The target is cytidine deaminase from Eubacteriales.

Target sequence: MTPEELIAAARKAQNNSYSPYSQFKVGAALLTDGGNIYTGVNVENASFGLTVCAERVAIFNAISNGEKDFSAIAITGDHKGYTYPCGACLQVLAEFSPQIKILLTDENDNYQEYYLKDLLPQLFSLENQEVNI

Starting binder sequence: SLPRRETVQYLKMRMEFLLRLGVSVATVKRIIPQVEARARELRNQGYSDLEIKARVIEYIDELVAEALANH

Structure prediction before any mutation:
Amino acid sequence: MTPEELIAAARKAQNNSYSPYSQFKVGAALLTDGGNIYTGVNVENASFGLTVCAERVAIFNAISNGEKDFSAIAITGDHKGYTYPCGACLQVLAEFSPQIKILLTDENDNYQEYYLKDLLPQLFSLENQEVNI
Amino acid sequence: SLPRRETVQYLKMRMEFLLRLGVSVATVKRIIPQVEARARELRNQGYSDLEIKARVIEYIDELVAEALANH
């Protein structure tokens, strides 16, 4: 399985995104150590707290099918520039595969390769932010 | 109130969108006080929570567009 093949799986899955609120389609393709691929897309909800990101959908899909060990995840988006995982997705990835390779892609499927530890300094959690409106 | 909670949820969704596109944490965090100030201003003018939600959502979209334009 090449990086390009994994990215293509994520990009194809992206078309199934349900993202009417953000208009931002995200695809993910998770590669298991056994060579299986599980995909995910963001599935938004009018109550934002119920939205599930593409990466988490892919992970939950794989876990539900009995998979335990993951080697790489590719992330695609439909906007210009690279699409980065959010802090929640990094936390969930760390739970199952802290050594996982992450392929960030741009709109032309160019990619950058990171390990999870390389992205940890960029973590920011919105769940704990107080906003007084 | 439900409109206030929905507005906060929308703001967090739009901030996450910017972070996922690589906008810096510092830039994204600066959006919060601007939105809070706008909501407070509208409340002081006597707008209901529902009216504030509609106007603040429009303002959040403007701030998001500005952040993307400068990115």

Nothing here is measured in the laboratory; all structures and binding effects are computed predictions.

Round 1 makes the changes V8A and Q9F in the binder's first helix, where V8 rests against target V131 and I133, and Q9 against target F48. The calculation disfavors the pair, so the starting sequence remains the working design. No reliable pose emerges. Alanine may cover too little surface, or phenylalanine may crowd target F48.

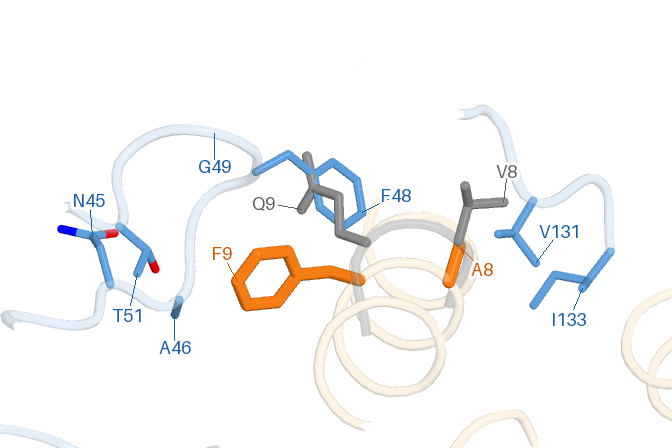
V8A and Q9F near target F48, V131 and I133, with old side chains gray, new ones orange and target residues blue. In every panel, a dashed line is a polar contact in that particular model; the text follows the consensus of the predictions, so the two can differ.

Round 2 tries I32R and A39L in the second helix, where I32 touches target V131 and A39 touches target I133. This variant is strongly disfavored and dropped. Its placement is uncertain, but a charge beside valine and extra bulk beside isoleucine are both plausible costs.

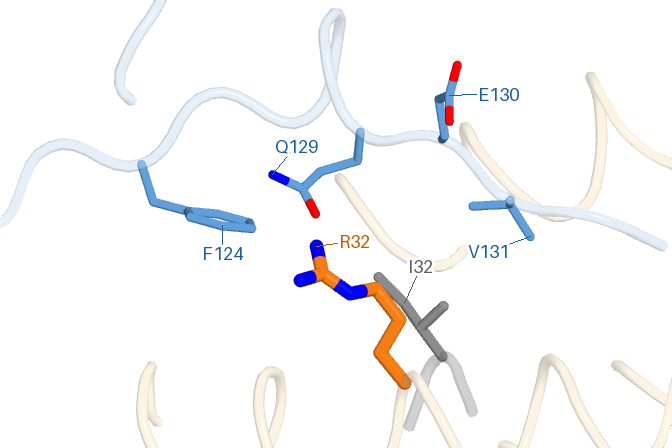
I32R, overlaid on the earlier pose, near target F124, Q129 and V131.

In round 3, L21M replaces a first-helix leucine lying against target F24 and H79. The calculation is essentially indifferent, and leucine stays. Methionine meets the same partners, suggesting that either nonpolar chain can serve.

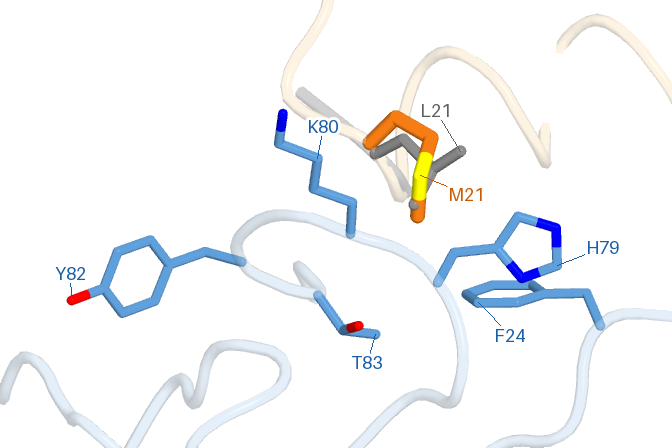
L21M beside target F24 and H79.

Round 4 tests R43Q, at a second-helix arginine that hydrogen-bonds to the backbone of target I133. The result is about even, and the working design keeps arginine. Glutamine makes no lasting target contact, so that hydrogen bond probably contributes little.

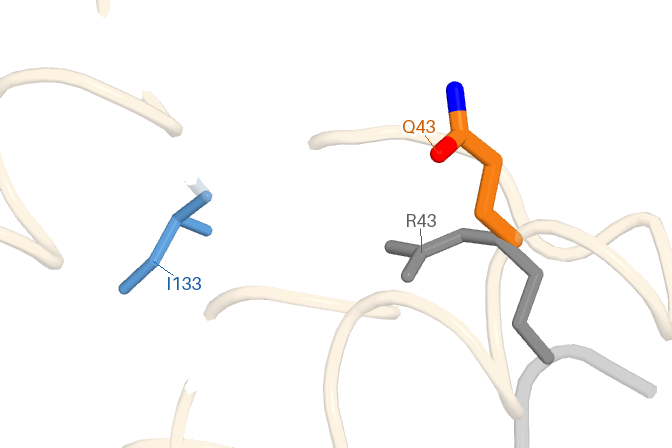
R43Q near target I133.

Round 5 combines F17D, V25F and I32M. On the first helix, F17 contacts target F24 and H79; on the second, V25 contacts target F124 and I32 target V131. The calculation comes out heavily against the set, which is discarded. With no trustworthy pose the cause is unclear, though trading a ring for a small charged group could spoil the aromatic packing.

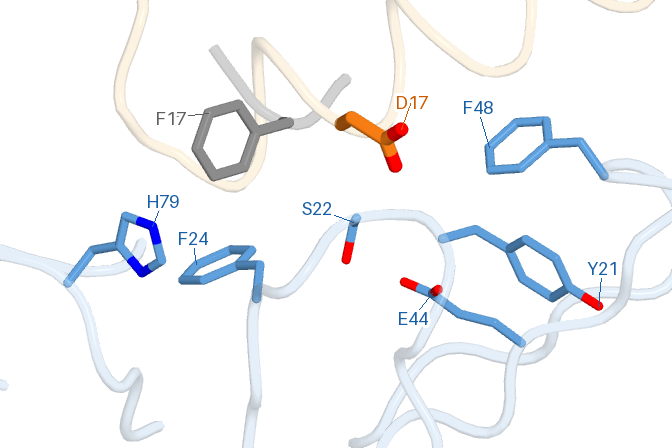
F17D, overlaid on the earlier pose, near target F24 and H79.

Round 6 makes R20N in the first helix. The arginine lies against target F24, V26 and C86, forms a salt bridge with target E55, and hydrogen-bonds to the backbone of target Y84 through both its side chain and its own backbone. The change is disfavored and not kept. The model cannot place the variant with confidence; asparagine, short and neutral, presumably loses both the reach and the charge pairing.

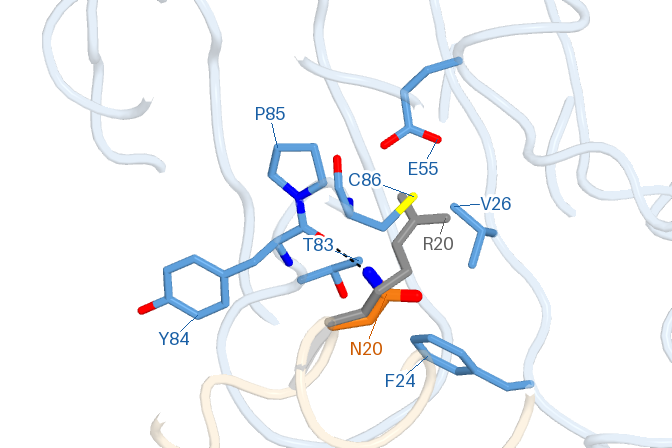
R20N among target F24, E55, Y84 and C86.

Round 7 pairs Q9N with M13V on the first helix. Q9 touches target F48, while M13 spans target Y21, S22 and F48. The calculation favors this pair, and both changes enter the working design. Binder N9 now hydrogen-bonds to the backbone of target A46 and F48, whereas V13 reaches only target S22. The shorter amide may gain more than valine gives up, although neither change is tested alone.

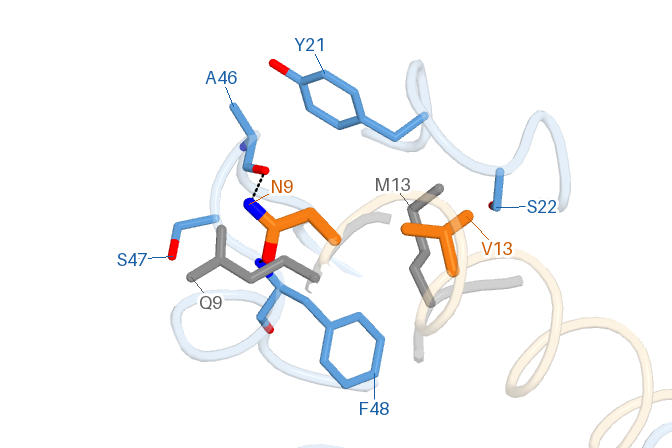
Q9N and M13V near target S22, A46 and F48.

Round 8 brings V13A, V25L and E36W. In the working design, V13 touches target S22 and V25 meets target Q122 and F124. E36, on the second helix, contacts target V131 and hydrogen-bonds to the backbone of target N132. The combination is sharply disfavored and set aside. No dependable pose is available to distinguish lost contacts from crowding by the larger side chains.

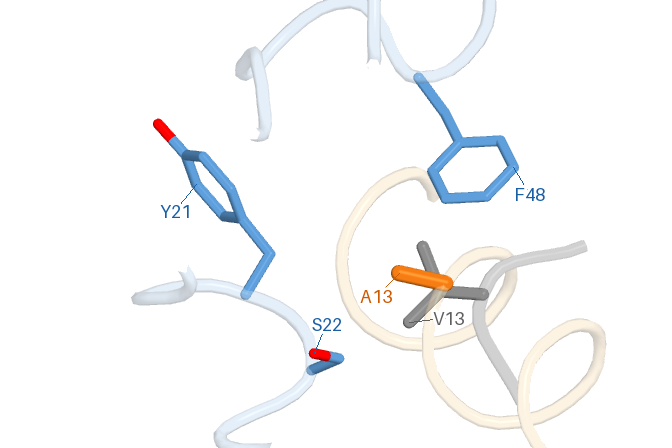
V13A near target Y21, S22 and F48.

Round 9 alters the first helix with M15S, F17W and R20S. M15 leans on target L126, F17 on target F24 and H79, and R20 holds its links to target E55 and Y84. The calculation strongly disfavors the variant, and none of it carries forward. Its binding mode is unresolved, but the serines probably sacrifice packing and the salt bridge, and tryptophan may be too large.

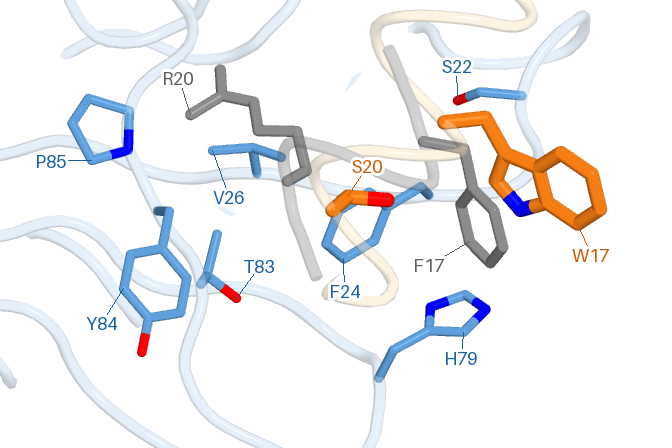
R20S and F17W, overlaid on the earlier pose, near target F24, H79 and Y84.

Round 10 makes V13F, at the valine whose only partner is target S22. This change is strongly favored and joins the working design. The ring lies against target Y21, E44 and F48, and likely fills space between aromatic neighbors that valine cannot reach. Elsewhere, binder R20 picks up target P85, while binder E16 and L19 lose touch with target C86 and L126, respectively.

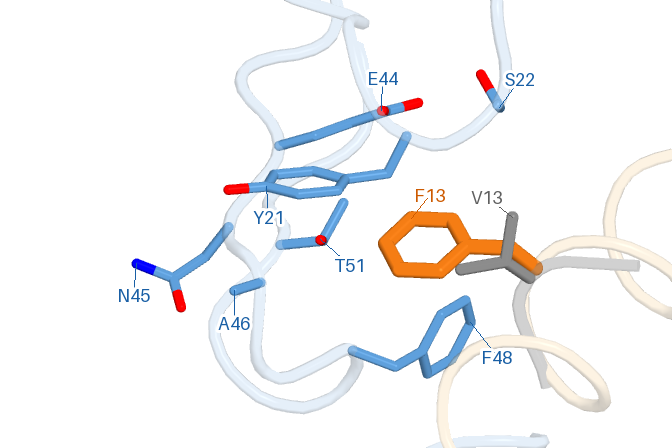
V13F among target Y21, S22, E44 and F48.

In round 11, V25T adds a hydroxyl where the second helix meets target F124. The calculation shows no real preference, so valine remains. Threonine keeps the contact, probably because its branched shape resembles valine's, and binder L19 regains target L126.

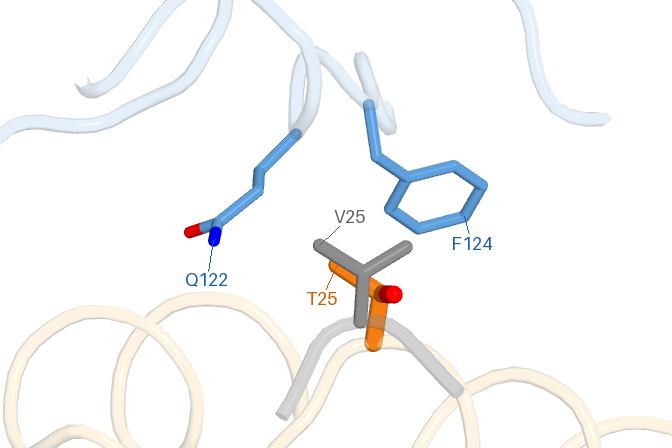
V25T beside target Q122 and F124.

Round 12 tries E16Q, F17Y and L50E. On the first helix, E16 touches target F48 and L126, and F17 target F24 and H79; L50, on the third, has no steady target partner. The outcome is roughly neutral, leaving the working design as it is. Binder Q16 adds a contact with target C86, and Y17 a hydrogen bond to target H79. Binder M15 and L19 gain target F124 and L126, respectively, while R20 loses target P85. These contacts do not explain the lack of benefit.

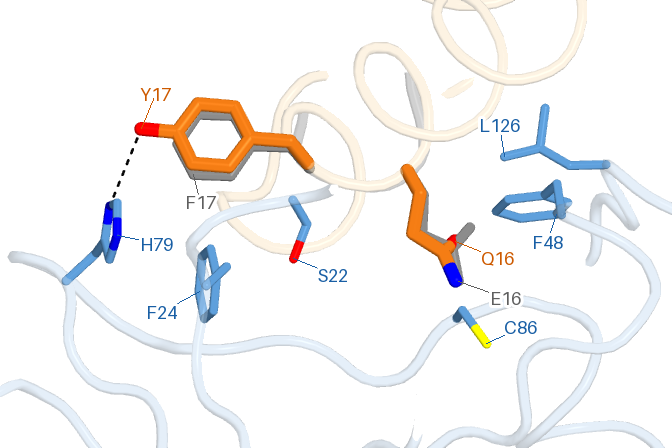
E16Q and F17Y near target F24, F48, H79 and L126.

Round 13 makes R4N and L11K in the first helix, where R4 only grazes target I133 and L11 just brushes target V131. The pair is disfavored by a wide margin and dropped. The model finds no convincing pose. Losing such light contacts hardly accounts for this, though lysine's charge may be unwelcome near the nonpolar end of the target chain.

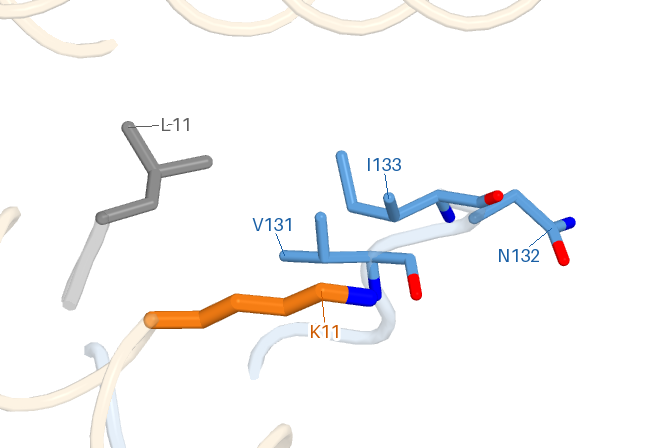
L11K, overlaid on the earlier pose, near target V131 and I133.

Round 14 tests R4F alone, at the same glancing contact with target I133. The calculation disfavors it, and arginine stays. Phenylalanine does settle against target I133, binder Y10 gains target F48, and binder E16 and R20 gain target C86. However, binder T7 loses target I133, and N9 loses its contact with target S47 and its hydrogen bond to target A46. The new packing may shift the helix away from more valuable interactions.

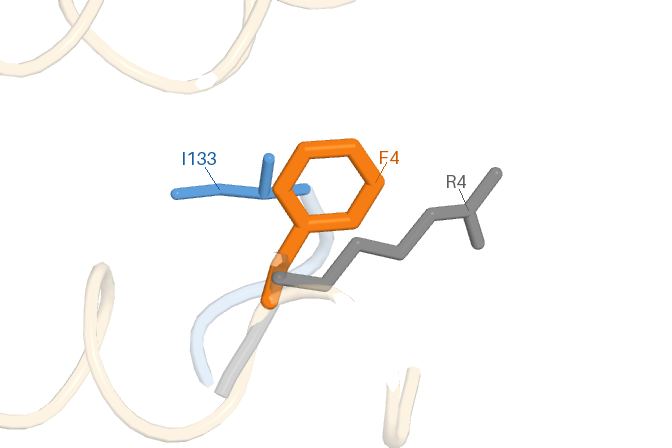
R4F near target I133, with the earlier binder overlaid on the new pose.

Round 15 combines L11F, F17Y and L50E. L11 scarcely reaches target V131, F17 sits against target F24 and H79, and L50 makes no regular target contact. The set is favored and becomes part of the working design. Binder F11 now rests on target V131, and Y17 keeps its packing while hydrogen-bonding to target H79. Binder V35 gains target I133, V8 loses target V131, and R20 exchanges target P85 for C86. Since F17Y and L50E bring no net gain alongside E16Q, the larger nonpolar surface of F11 is a likely contributor, but no variant isolates it.

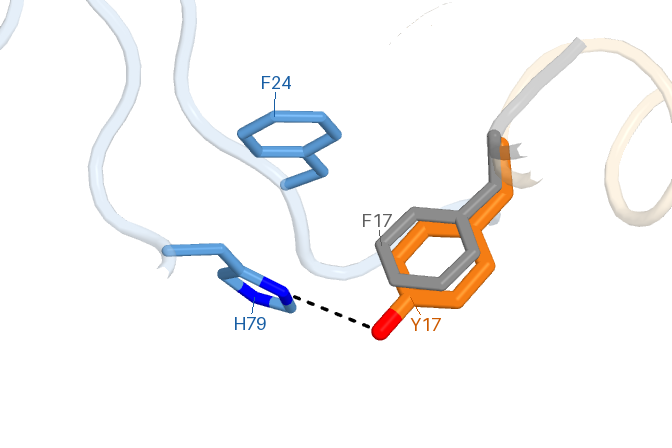
F17Y beside target F24 and H79.

Round 16 introduces K12I, F13A and R20K along the first helix. K12 contacts target F48 and L126 and hydrogen-bonds to the backbone of target L126 and Q129. F13 sits among target Y21, E44 and F48, and R20 engages target E55 and Y84. The calculation weighs heavily against the trio, which is not adopted. The pose is uncertain, and any of the changes could contribute: isoleucine has no side-chain donor, alanine has no ring, and lysine keeps arginine's charge without its hydrogen-bonding geometry.

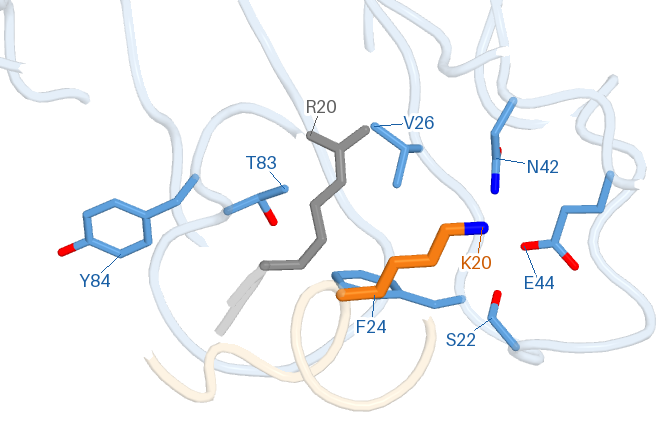
R20K, overlaid on the earlier pose, near target F24, V26 and Y84.

Round 17 makes R4A, R20E and R43L. R4 and R43 each skim target I133, while R20 pairs with target E55. The variant is strongly disfavored, and the working design stands. No reliable placement results. Repulsion between the new glutamate and target E55 is a reasonable guess, though the other changes may share the cost.

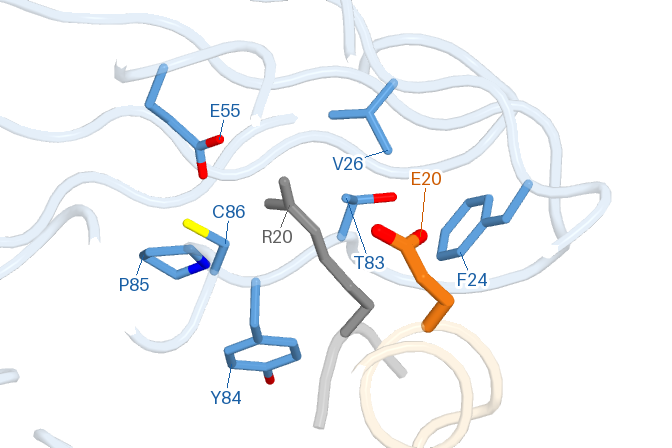
R20E, overlaid on the earlier pose, near target E55, Y84 and C86.

The best design overall comes from round 15. It differs from the start by Q9N, L11F, M13F, F17Y and L50E, is strongly favored over it, and has a confidently predicted interface.

Final binder sequence: SLPRRETVNYFKFRMEYLLRLGVSVATVKRIIPQVEARARELRNQGYSDEEIKARVIEYIDELVAEALANH

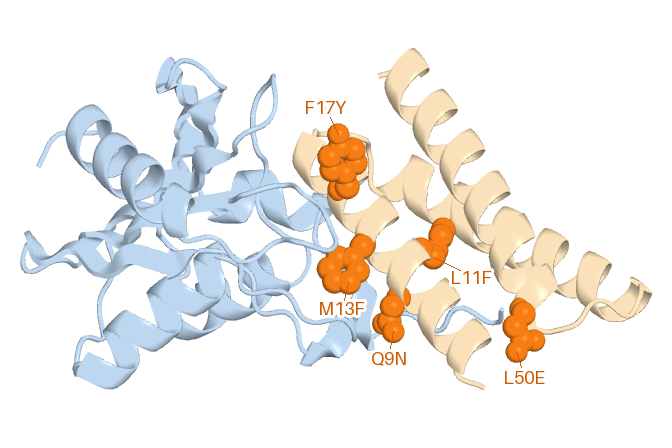
The final complex, with the target pale blue, the binder pale orange and side chains that differ from the start as orange spheres.

The predictions favor a binder whose first helix carries the core of the interface. The clearest preferences are phenylalanine at position 13, against target Y21 and F48, and arginine at 20, reaching target E55 and the Y84 backbone. Combined changes also support asparagine at 9 and lysine at 12 for hydrogen bonds to the target backbone, phenylalanine at 11 against target V131, and tyrosine or phenylalanine at 17 beside target F24 and H79. The second helix adds mostly nonpolar contacts around target F124 and I133. Methionine at binder position 21, threonine at 25 and glutamine at 43 are tolerated without gain.

The calculation disfavors every variant that replaces binder R20, as well as phenylalanine at position 4. With less certainty, because the changes come in groups, it also argues against alanine at 13, charges at 11, 17 or 32, and extra bulk at 9, 25, 36 or 39.